Client: Which surface of the target does the binder cover?

Consultant: The site on MJ1408, an uncharacterized protein from Methanocaldococcus jannaschii, comprises a loop near the N-terminus and neighbouring helices. All structures and binding effects discussed here are computed rather than measured.

Client: The target sequence is: MSREANPFKKMPTILMPDELMAKALRRGEKVANEMRQKELPWLLKARFVEEHKVRTIASVVADNLQKVIDKTPPVRKLPKFYQEMVEVLVGIDDFKKSMGAFKWASELVRKLGNEYARKIRKARTPQQAGKLRKEFVGRVKSILEQIHPEMAFVAVAREKLKDLPTFKDLPTVVIAGYPNVGKSTLLKKLTGADVEINSYPFTTKGINVGYIGEIQMVDTPGLLDRPLYERNDIELQAILALNYLANLILFIIDASEFCGYTIEEQINLLKEIKDLFKAPIVVAINKIDLVDEERVKEIEEKLKEVGIEEILKISADKDIGLDELKERLKKIAIKEFLKDKDAENKELEC

The starting nanobody, numbered sequentially along its chain, is: QVQLVESGGGLVQAGGSLRLSCAASGFTFSSYDMAWFRRAPGKEREFVAAISTSGGSTFYTDSVKGRFTISRDHAKNTVSLQMNSLRPEDTAVYYCAAEIGWLPDEYLHTSEYDYWGQGTRVTVSA

Predicted starting complex, target first:
């Protein structure tokens, strides 16, 4: 399954009961006016006009509801990233129940339309035909009001889901670390171009996406730049959806502590990320130009104690160690990406 | 259940002709405007032709006027597109679409049609 497209961008605008009913009644009256032009005996014309009005109203309502279902992919067939986002932002069970309500209403309105059309064909007076059509309209309105909560739920869900980020299906490195450790500078130096800003839940800064050739680099301001234990469960689940995107995590440590966080605080954040993410972690010790070599060795030993084996020593500002970092990131990210592709192919074969 | 099923697509040389057909079921055919849209490789769907509920009004995009003819048959619940003097730029997947009642300024846009067929491919070789 592709990770490049947000499957919810194609969802249609969700009409509320009064809006959908108004659309249906307008379309029914247009058809009725056209039918009134036919040269037919008085009673037969009344039956003909009212029958076509009922069939038109039924079709507009039922088809609009069905269109929402048809343009919304089944959640269980989505890439895991989007499945997790649906659960976090709206709830999969409630979303499925609401789609079921749309289907139920669509089928019922279609059934009633056929039933009332048949009754109207047997009406003995124009007044009886009109009364049957009015009764049908009343029942359709009642059905729409019965599913009004589900219609409102799907409308809110659409607004939450339509702006989810779209990522390319490429080897992906997610950058983490406290604010001011040099993440933005490093991203700019590694990618050499302006980054794209994409929205992501629970951050007003969005996410920054850049590229090193065919490697997708993702900087996550407001997401992986503060302690995860401070997040409520919903925010944390949205952050952990990045597990389905990241092939590699690049964690940046500021050796100088100029960022305002001690090395211990920075390593505690690293531990939280290591515990919660499946991707391998590369640590870059940044700003080595601002500290002595003994300090860097001390930091490196602390990192090894917590189980980090991939450690690079850099200065983004001074262009130290960036070529080696770039090559290491490419090698690991491509390797992990290919492993994920092999696992996906094996899963599809089963 | 509403179904629109297109047929008649295929491979044809430039200057040739094809007739597309769309069989409609699951709704009152006489209450619907019918249209043909097409999607060329790498492009979005574009309007080709439309026909009113009664068949009294037809509309065409400029690039097909005089070459394509839309018609409908209420007895068979079908709409057809006769395509003459075909050009390589007519290569596309052609879709049948349906919408309840015709509004003059709404027939050109994909968003105004609720029902769509799966499409039939037309390839025009040079």

The first trial changes binder Ser54 to Arg in CDR2, and Glu99 to Tyr, Leu103 to Gln and Glu106 to Gln in CDR3. Does binding go down?

Consultant: No, it is predicted to stay equally poor. Neither design has a reliable placement on the target, so there are no contacts to interpret. The start remains the parent sequence, the best design so far.

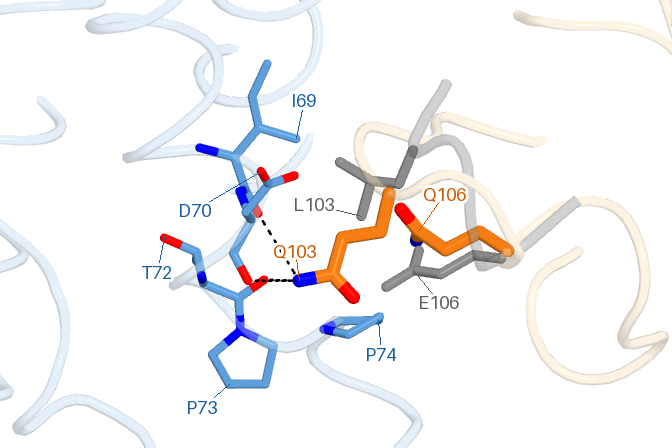
Leu103 to Gln and Glu106 to Gln near target Asp70 and Pro73, with old side chains overlaid in gray, new ones in orange and target residues in blue. The close-ups each come from a single predicted structure, whose polar contacts are dashed; the text counts only contacts that most of the models share.

Client: Predict how Leu103 to Ile and Tyr115 to Glu, both in CDR3, affect complex formation.

Consultant: They are predicted to leave it just as poor. The binder still finds no convincing position, and neither substitution is kept.

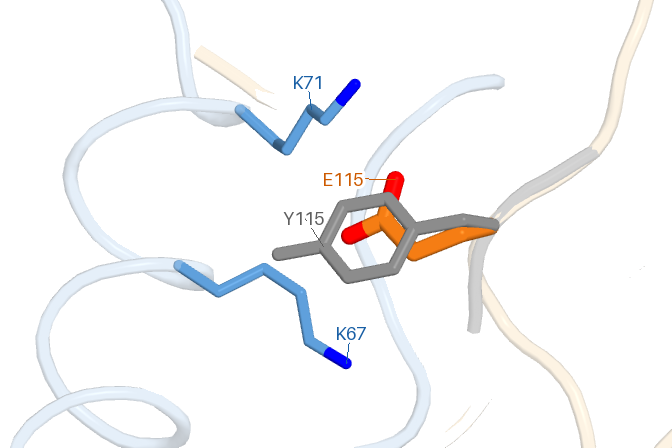
Tyr115 to Glu near target Lys67 and Lys71, with the old binder overlaid on the new pose.

Client: Take Ser31 to Arg in CDR1, Thr53 to Trp and Ser57 to Asp in CDR2, and Leu103 to Asn. Is that a weaker or stronger partner?

Consultant: Far stronger, by prediction, and it becomes the parent sequence. A defined interface appears. Arg31 forms a salt bridge with target Glu19 and a hydrogen bond to the backbone of target Ile14, while Trp53 hydrogen-bonds to target Thr13. Asn103 only grazes target Pro12 and Lys67, and Asp57 has no stable contact. The longer reach of Arg31 and Trp53 plausibly anchors the binder, though neither is tested alone.

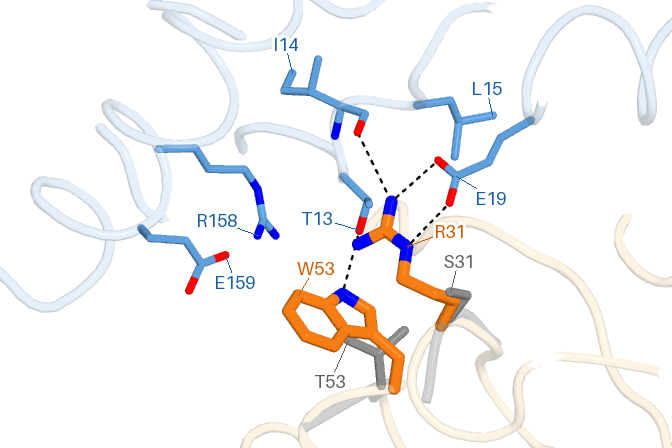
Ser31 to Arg and Thr53 to Trp near target Thr13, Ile14 and Glu19, with the old binder overlaid.

Client: Do Trp53 to Asn, Gly101 to His, Asn103 to Val, Pro104 to Glu and Glu106 to Asp make a better binder?

Consultant: No, a far worse one in the prediction, so they are dropped. In the parent sequence, Trp53 bonds to target Thr13, Pro104 rests against target Lys10, Glu106 pairs with target Lys67, and Gly101 and Asn103 make light contact. The variant has no dependable placement at all. Replacing glycine and proline may reshape CDR3, but the cause is not isolated.

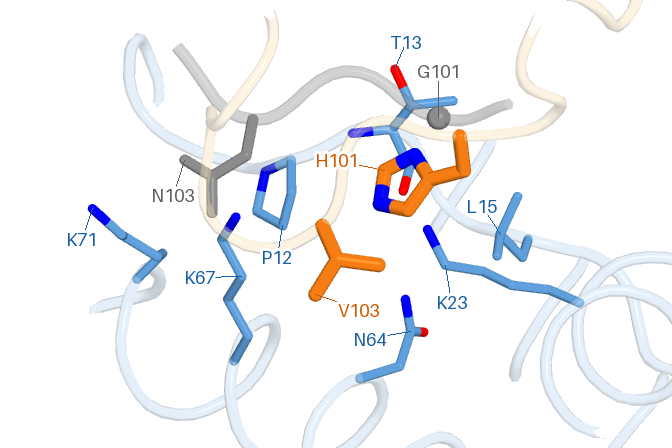
Gly101 to His and Asn103 to Val near target Pro12, Thr13, Leu15 and Lys67.

Client: Briefly, what is the expected effect of Trp102 to Tyr and Asn103 to Thr?

Consultant: They are expected to diminish binding, and the parent sequence stays. Trp102 only brushes target Pro12 and Thr13, whereas Tyr102 hydrogen-bonds to Thr13 through its backbone. Thr103 sits more snugly than Asn against target Pro12 and Lys67. These apparent gains do not explain the decline.

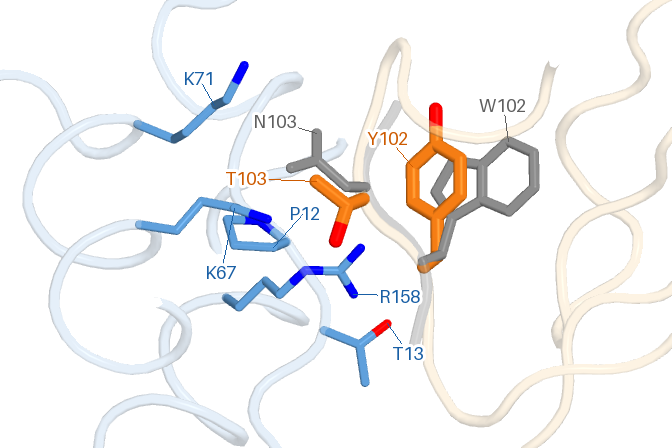
Trp102 to Tyr and Asn103 to Thr near target Pro12, Thr13 and Lys67.

Client: True or false: Asp33 to Glu, Ser54 to Glu, Ile100 to Leu, Asn103 to Thr and Glu112 to Tyr would together favor binding.

Consultant: True, though the predicted gain is slight. This becomes the parent sequence. Ser54 has no lasting contact, but Glu54 bridges to target Arg158 and Lys162, with possible repulsion from nearby Glu159. Leu100 keeps target Leu15 and Glu19 but loses Lys23. Thr103 packs against target Pro12, and Tyr112 turns a glancing contact with target Arg27 into a backbone hydrogen bond. Position 33 stays unengaged. Elsewhere, Trp102 settles against target Pro12 and Pro104 against target Lys71. Matching the basic patch may help, but no substitution can take sole credit.

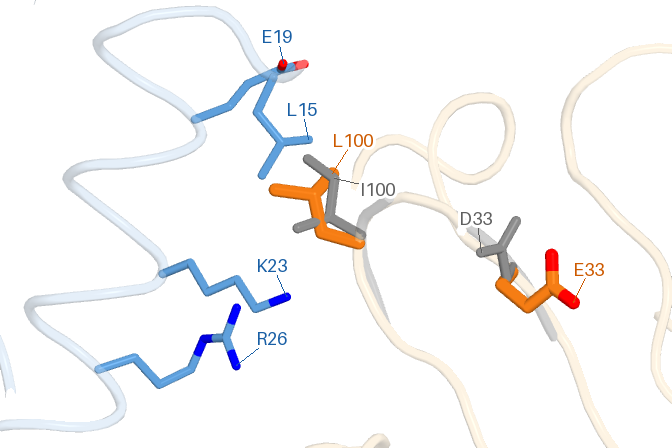
Ile100 to Leu and Asp33 to Glu, with target Leu15, Glu19, Lys23 and Arg26.

Client: After Thr103 to Leu and Tyr112 to Lys, does binding go down?

Consultant: Yes, predicted binding falls sharply, and both are discarded. Leu103 only skims target Pro12, Lys23 and Lys67, while Lys112 keeps the backbone bond to target Arg27. Arg31 loses its bond to target Ile14, and Leu100 and Trp102 lose their packing against target Leu15 and Pro12. Leucine may fit less well than the smaller threonine, or lysine may be repelled by this basic surface.

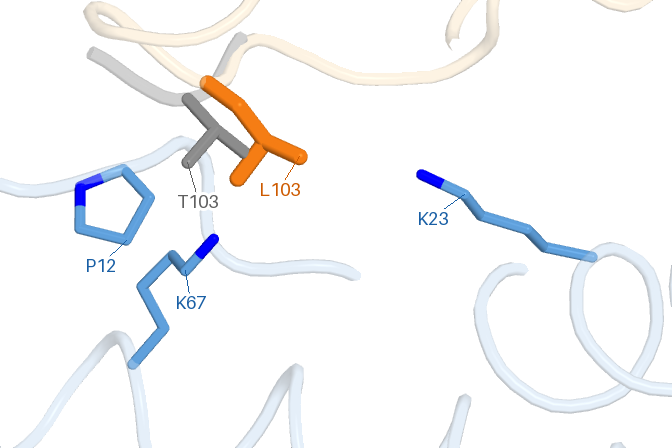
Thr103 to Leu near target Pro12, Lys23 and Lys67.

Client: What do you predict for complex formation with Trp53 to Ser and Glu106 to Trp?

Consultant: It is predicted to be disfavored, so the parent sequence stands. Ser53 keeps the hydrogen bond to target Thr13 but lacks the ring's packing. Trp106 gives up both the packing and the salt bridge with target Lys67. The binder shifts, gaining a bridge from Asp57 to target Lys10 but losing one from Glu99 to target Arg27. Either substitution could be responsible.

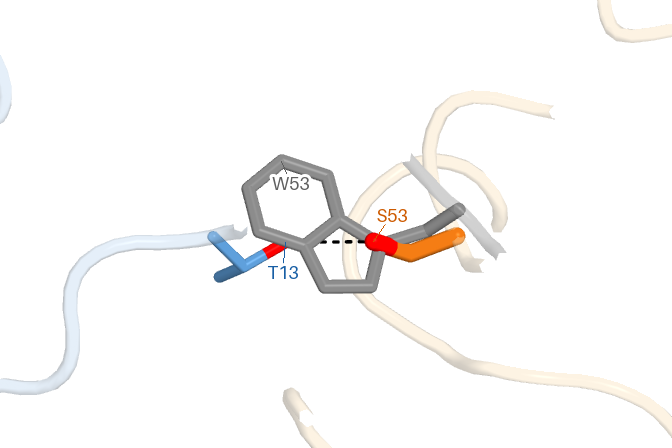
Trp53 to Ser beside target Thr13, with the old binder overlaid.

Client: Is the variant with Leu100 to Ile and Glu106 to Asp a weaker or stronger partner?

Consultant: Stronger, as modelled, and it becomes the parent sequence. Ile100 lies against target Leu15 and Glu19, as Leu does. The shorter Asp106 retains the salt bridge to target Lys67 without the packing, and Trp102 gains contact with target Lys10. Isoleucine's branching may seat CDR3 better, but the contacts offer little explanation.

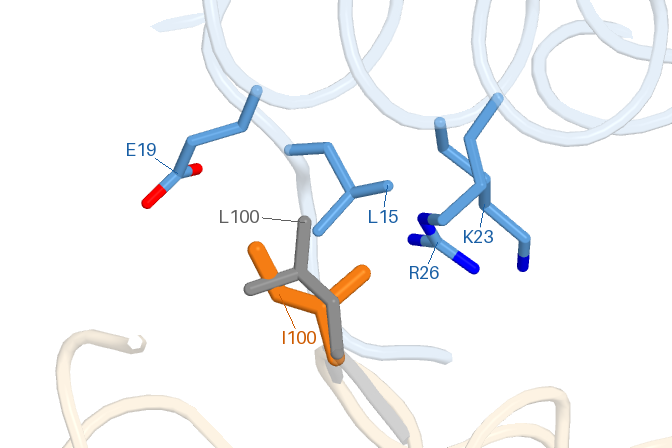
Leu100 to Ile near target Leu15 and Glu19.

Client: In short, what should Asp57 to Ser and Asp106 to Glu do to binding?

Consultant: They are expected to have little effect, and are not kept. Neither residue at 57 engages the target. Glu106 adds packing to its bridge with target Lys67, while bridges from Glu54 to target Lys162 and Asp105 to target Lys71 disappear. Either acid seems acceptable at 106.

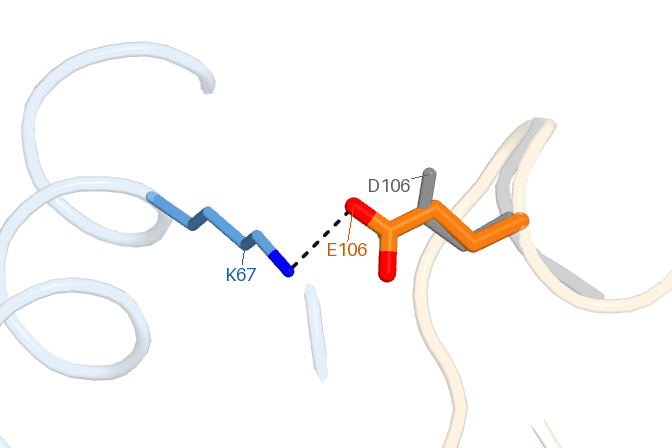
Asp106 to Glu beside target Lys67.

Client: True or false: Thr61 to Ala, in the framework, would favor binding.

Consultant: False; predicted binding is about the same, and Thr61 stays. Neither side chain holds on to the target. Elsewhere, Asp114 gains bonds to target Lys30, while Glu54, Trp102 and Pro104 shed some contact, so such rearrangements need not change the outcome.

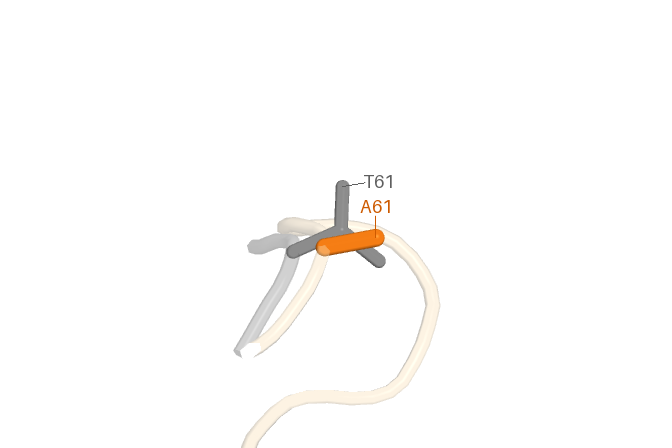
Thr61 to Ala, with no target residue close enough to draw.

Client: Does binding drop with Gly55 to Ser, Asp106 to Tyr and Tyr112 to Phe?

Consultant: No, it is computed to stay about level, and the parent sequence is retained. Ser55 in CDR2 adds a faint contact with target Lys162. Tyr106 trades the bridge to target Lys67 for packing, suggesting that charge is dispensable here. Phe112 keeps the backbone bond to target Arg27, which needs no hydroxyl. Phe29 gains packing against target Asp18, Glu19 and Ala22, perhaps offsetting the lost links from Trp53 to target Thr13 and Glu54 to target Arg158.

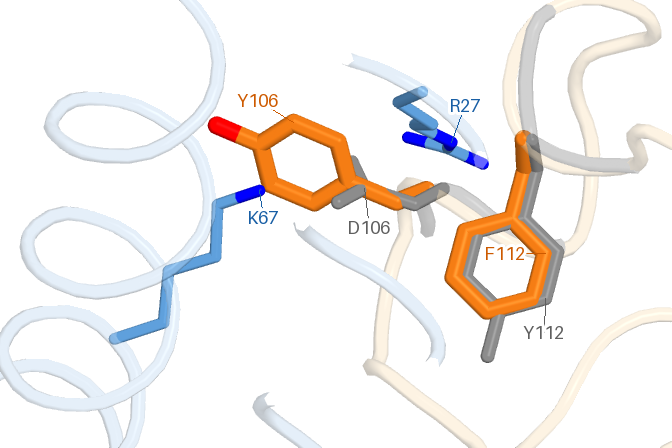
Tyr112 to Phe and Asp106 to Tyr, with target Arg27 and Lys67.

Client: How do Phe29 to Leu in CDR1 and Ser52 to Asn in CDR2 affect complex formation?

Consultant: They are predicted to leave it essentially unaffected, and are not adopted. Neither position has a stable contact before or after. Trp53 and Glu54 again let go of target Thr13 and Arg158, while Arg31 and Thr103 gain packing against target Glu19 and Pro12, possibly compensating.

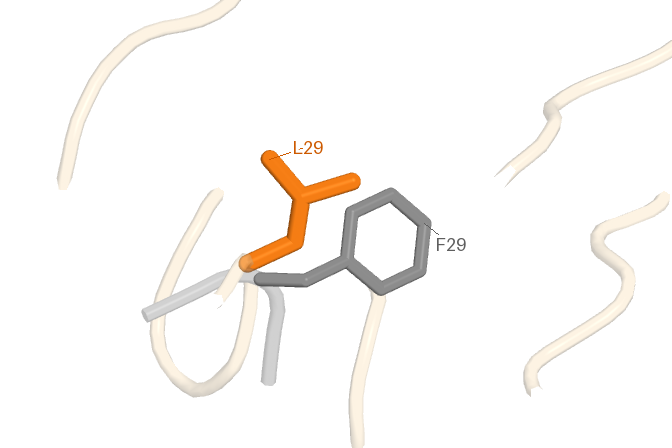
Phe29 to Leu, with no target residue close enough to draw.

Client: Do Asp106 to Glu and Tyr112 to Phe give a weaker or stronger partner?

Consultant: Apparently neither, in the prediction, so the parent sequence holds. Glu106 keeps the bridge to target Lys67 and adds packing, and Phe112 preserves the backbone bond to target Arg27. Both seem conservative enough to be tolerated.

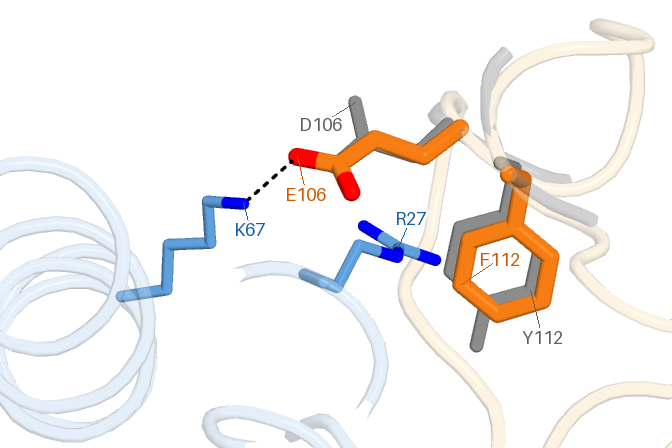
Asp106 to Glu and Tyr112 to Phe, with target Lys67 and Arg27.

Client: Which design is best overall?

Consultant: The one from the ninth trial, predicted to bind far better than the start. It carries Arg31, Glu33, Trp53, Glu54, Asp57, Thr103, Asp106 and Tyr112, with Ile100 restored.

Its sequence is: QVQLVESGGGLVQAGGSLRLSCAASGFTFSRYEMAWFRRAPGKEREFVAAISWEGGDTFYTDSVKGRFTISRDHAKNTVSLQMNSLRPEDTAVYYCAAEIGWTPDDYLHTSYYDYWGQGTRVTVSA

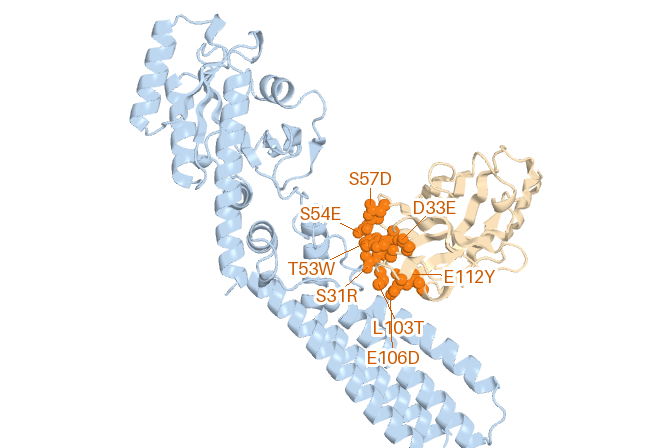
The final complex, with the target pale blue, the binder pale orange and side chains that differ from the start as orange spheres.

Client: What does this target want from a binder?

Consultant: The predictions favor acids facing its basic helices. Binder Glu99 pairs with target Lys23, Arg26 and Arg27, and Asp114 with the same arginines. Glu54 meets target Arg158 and Lys162, Asp105 target Lys71, and Asp106 target Lys67. Conversely, Arg31 answers the target's acidic Glu19.

Around the target's loop from Lys10 to Leu15, they favor close packing by binder Trp53, Ile100, Trp102 and Pro104, with hydrogen bonds to target Thr13 and a compact Thr103 alongside. Tyr115 lies against target Arg26, position 112 accepts Tyr or Phe, and 106 accepts either acid or, in one combination, Tyr.

They disfavor Leu103 with Lys112, Ser53 with Trp106, Tyr102 with Thr103, and broad changes that remove Trp53, Gly101 and Pro104 together. Each warning applies to a combination, since none of those substitutions is tested alone.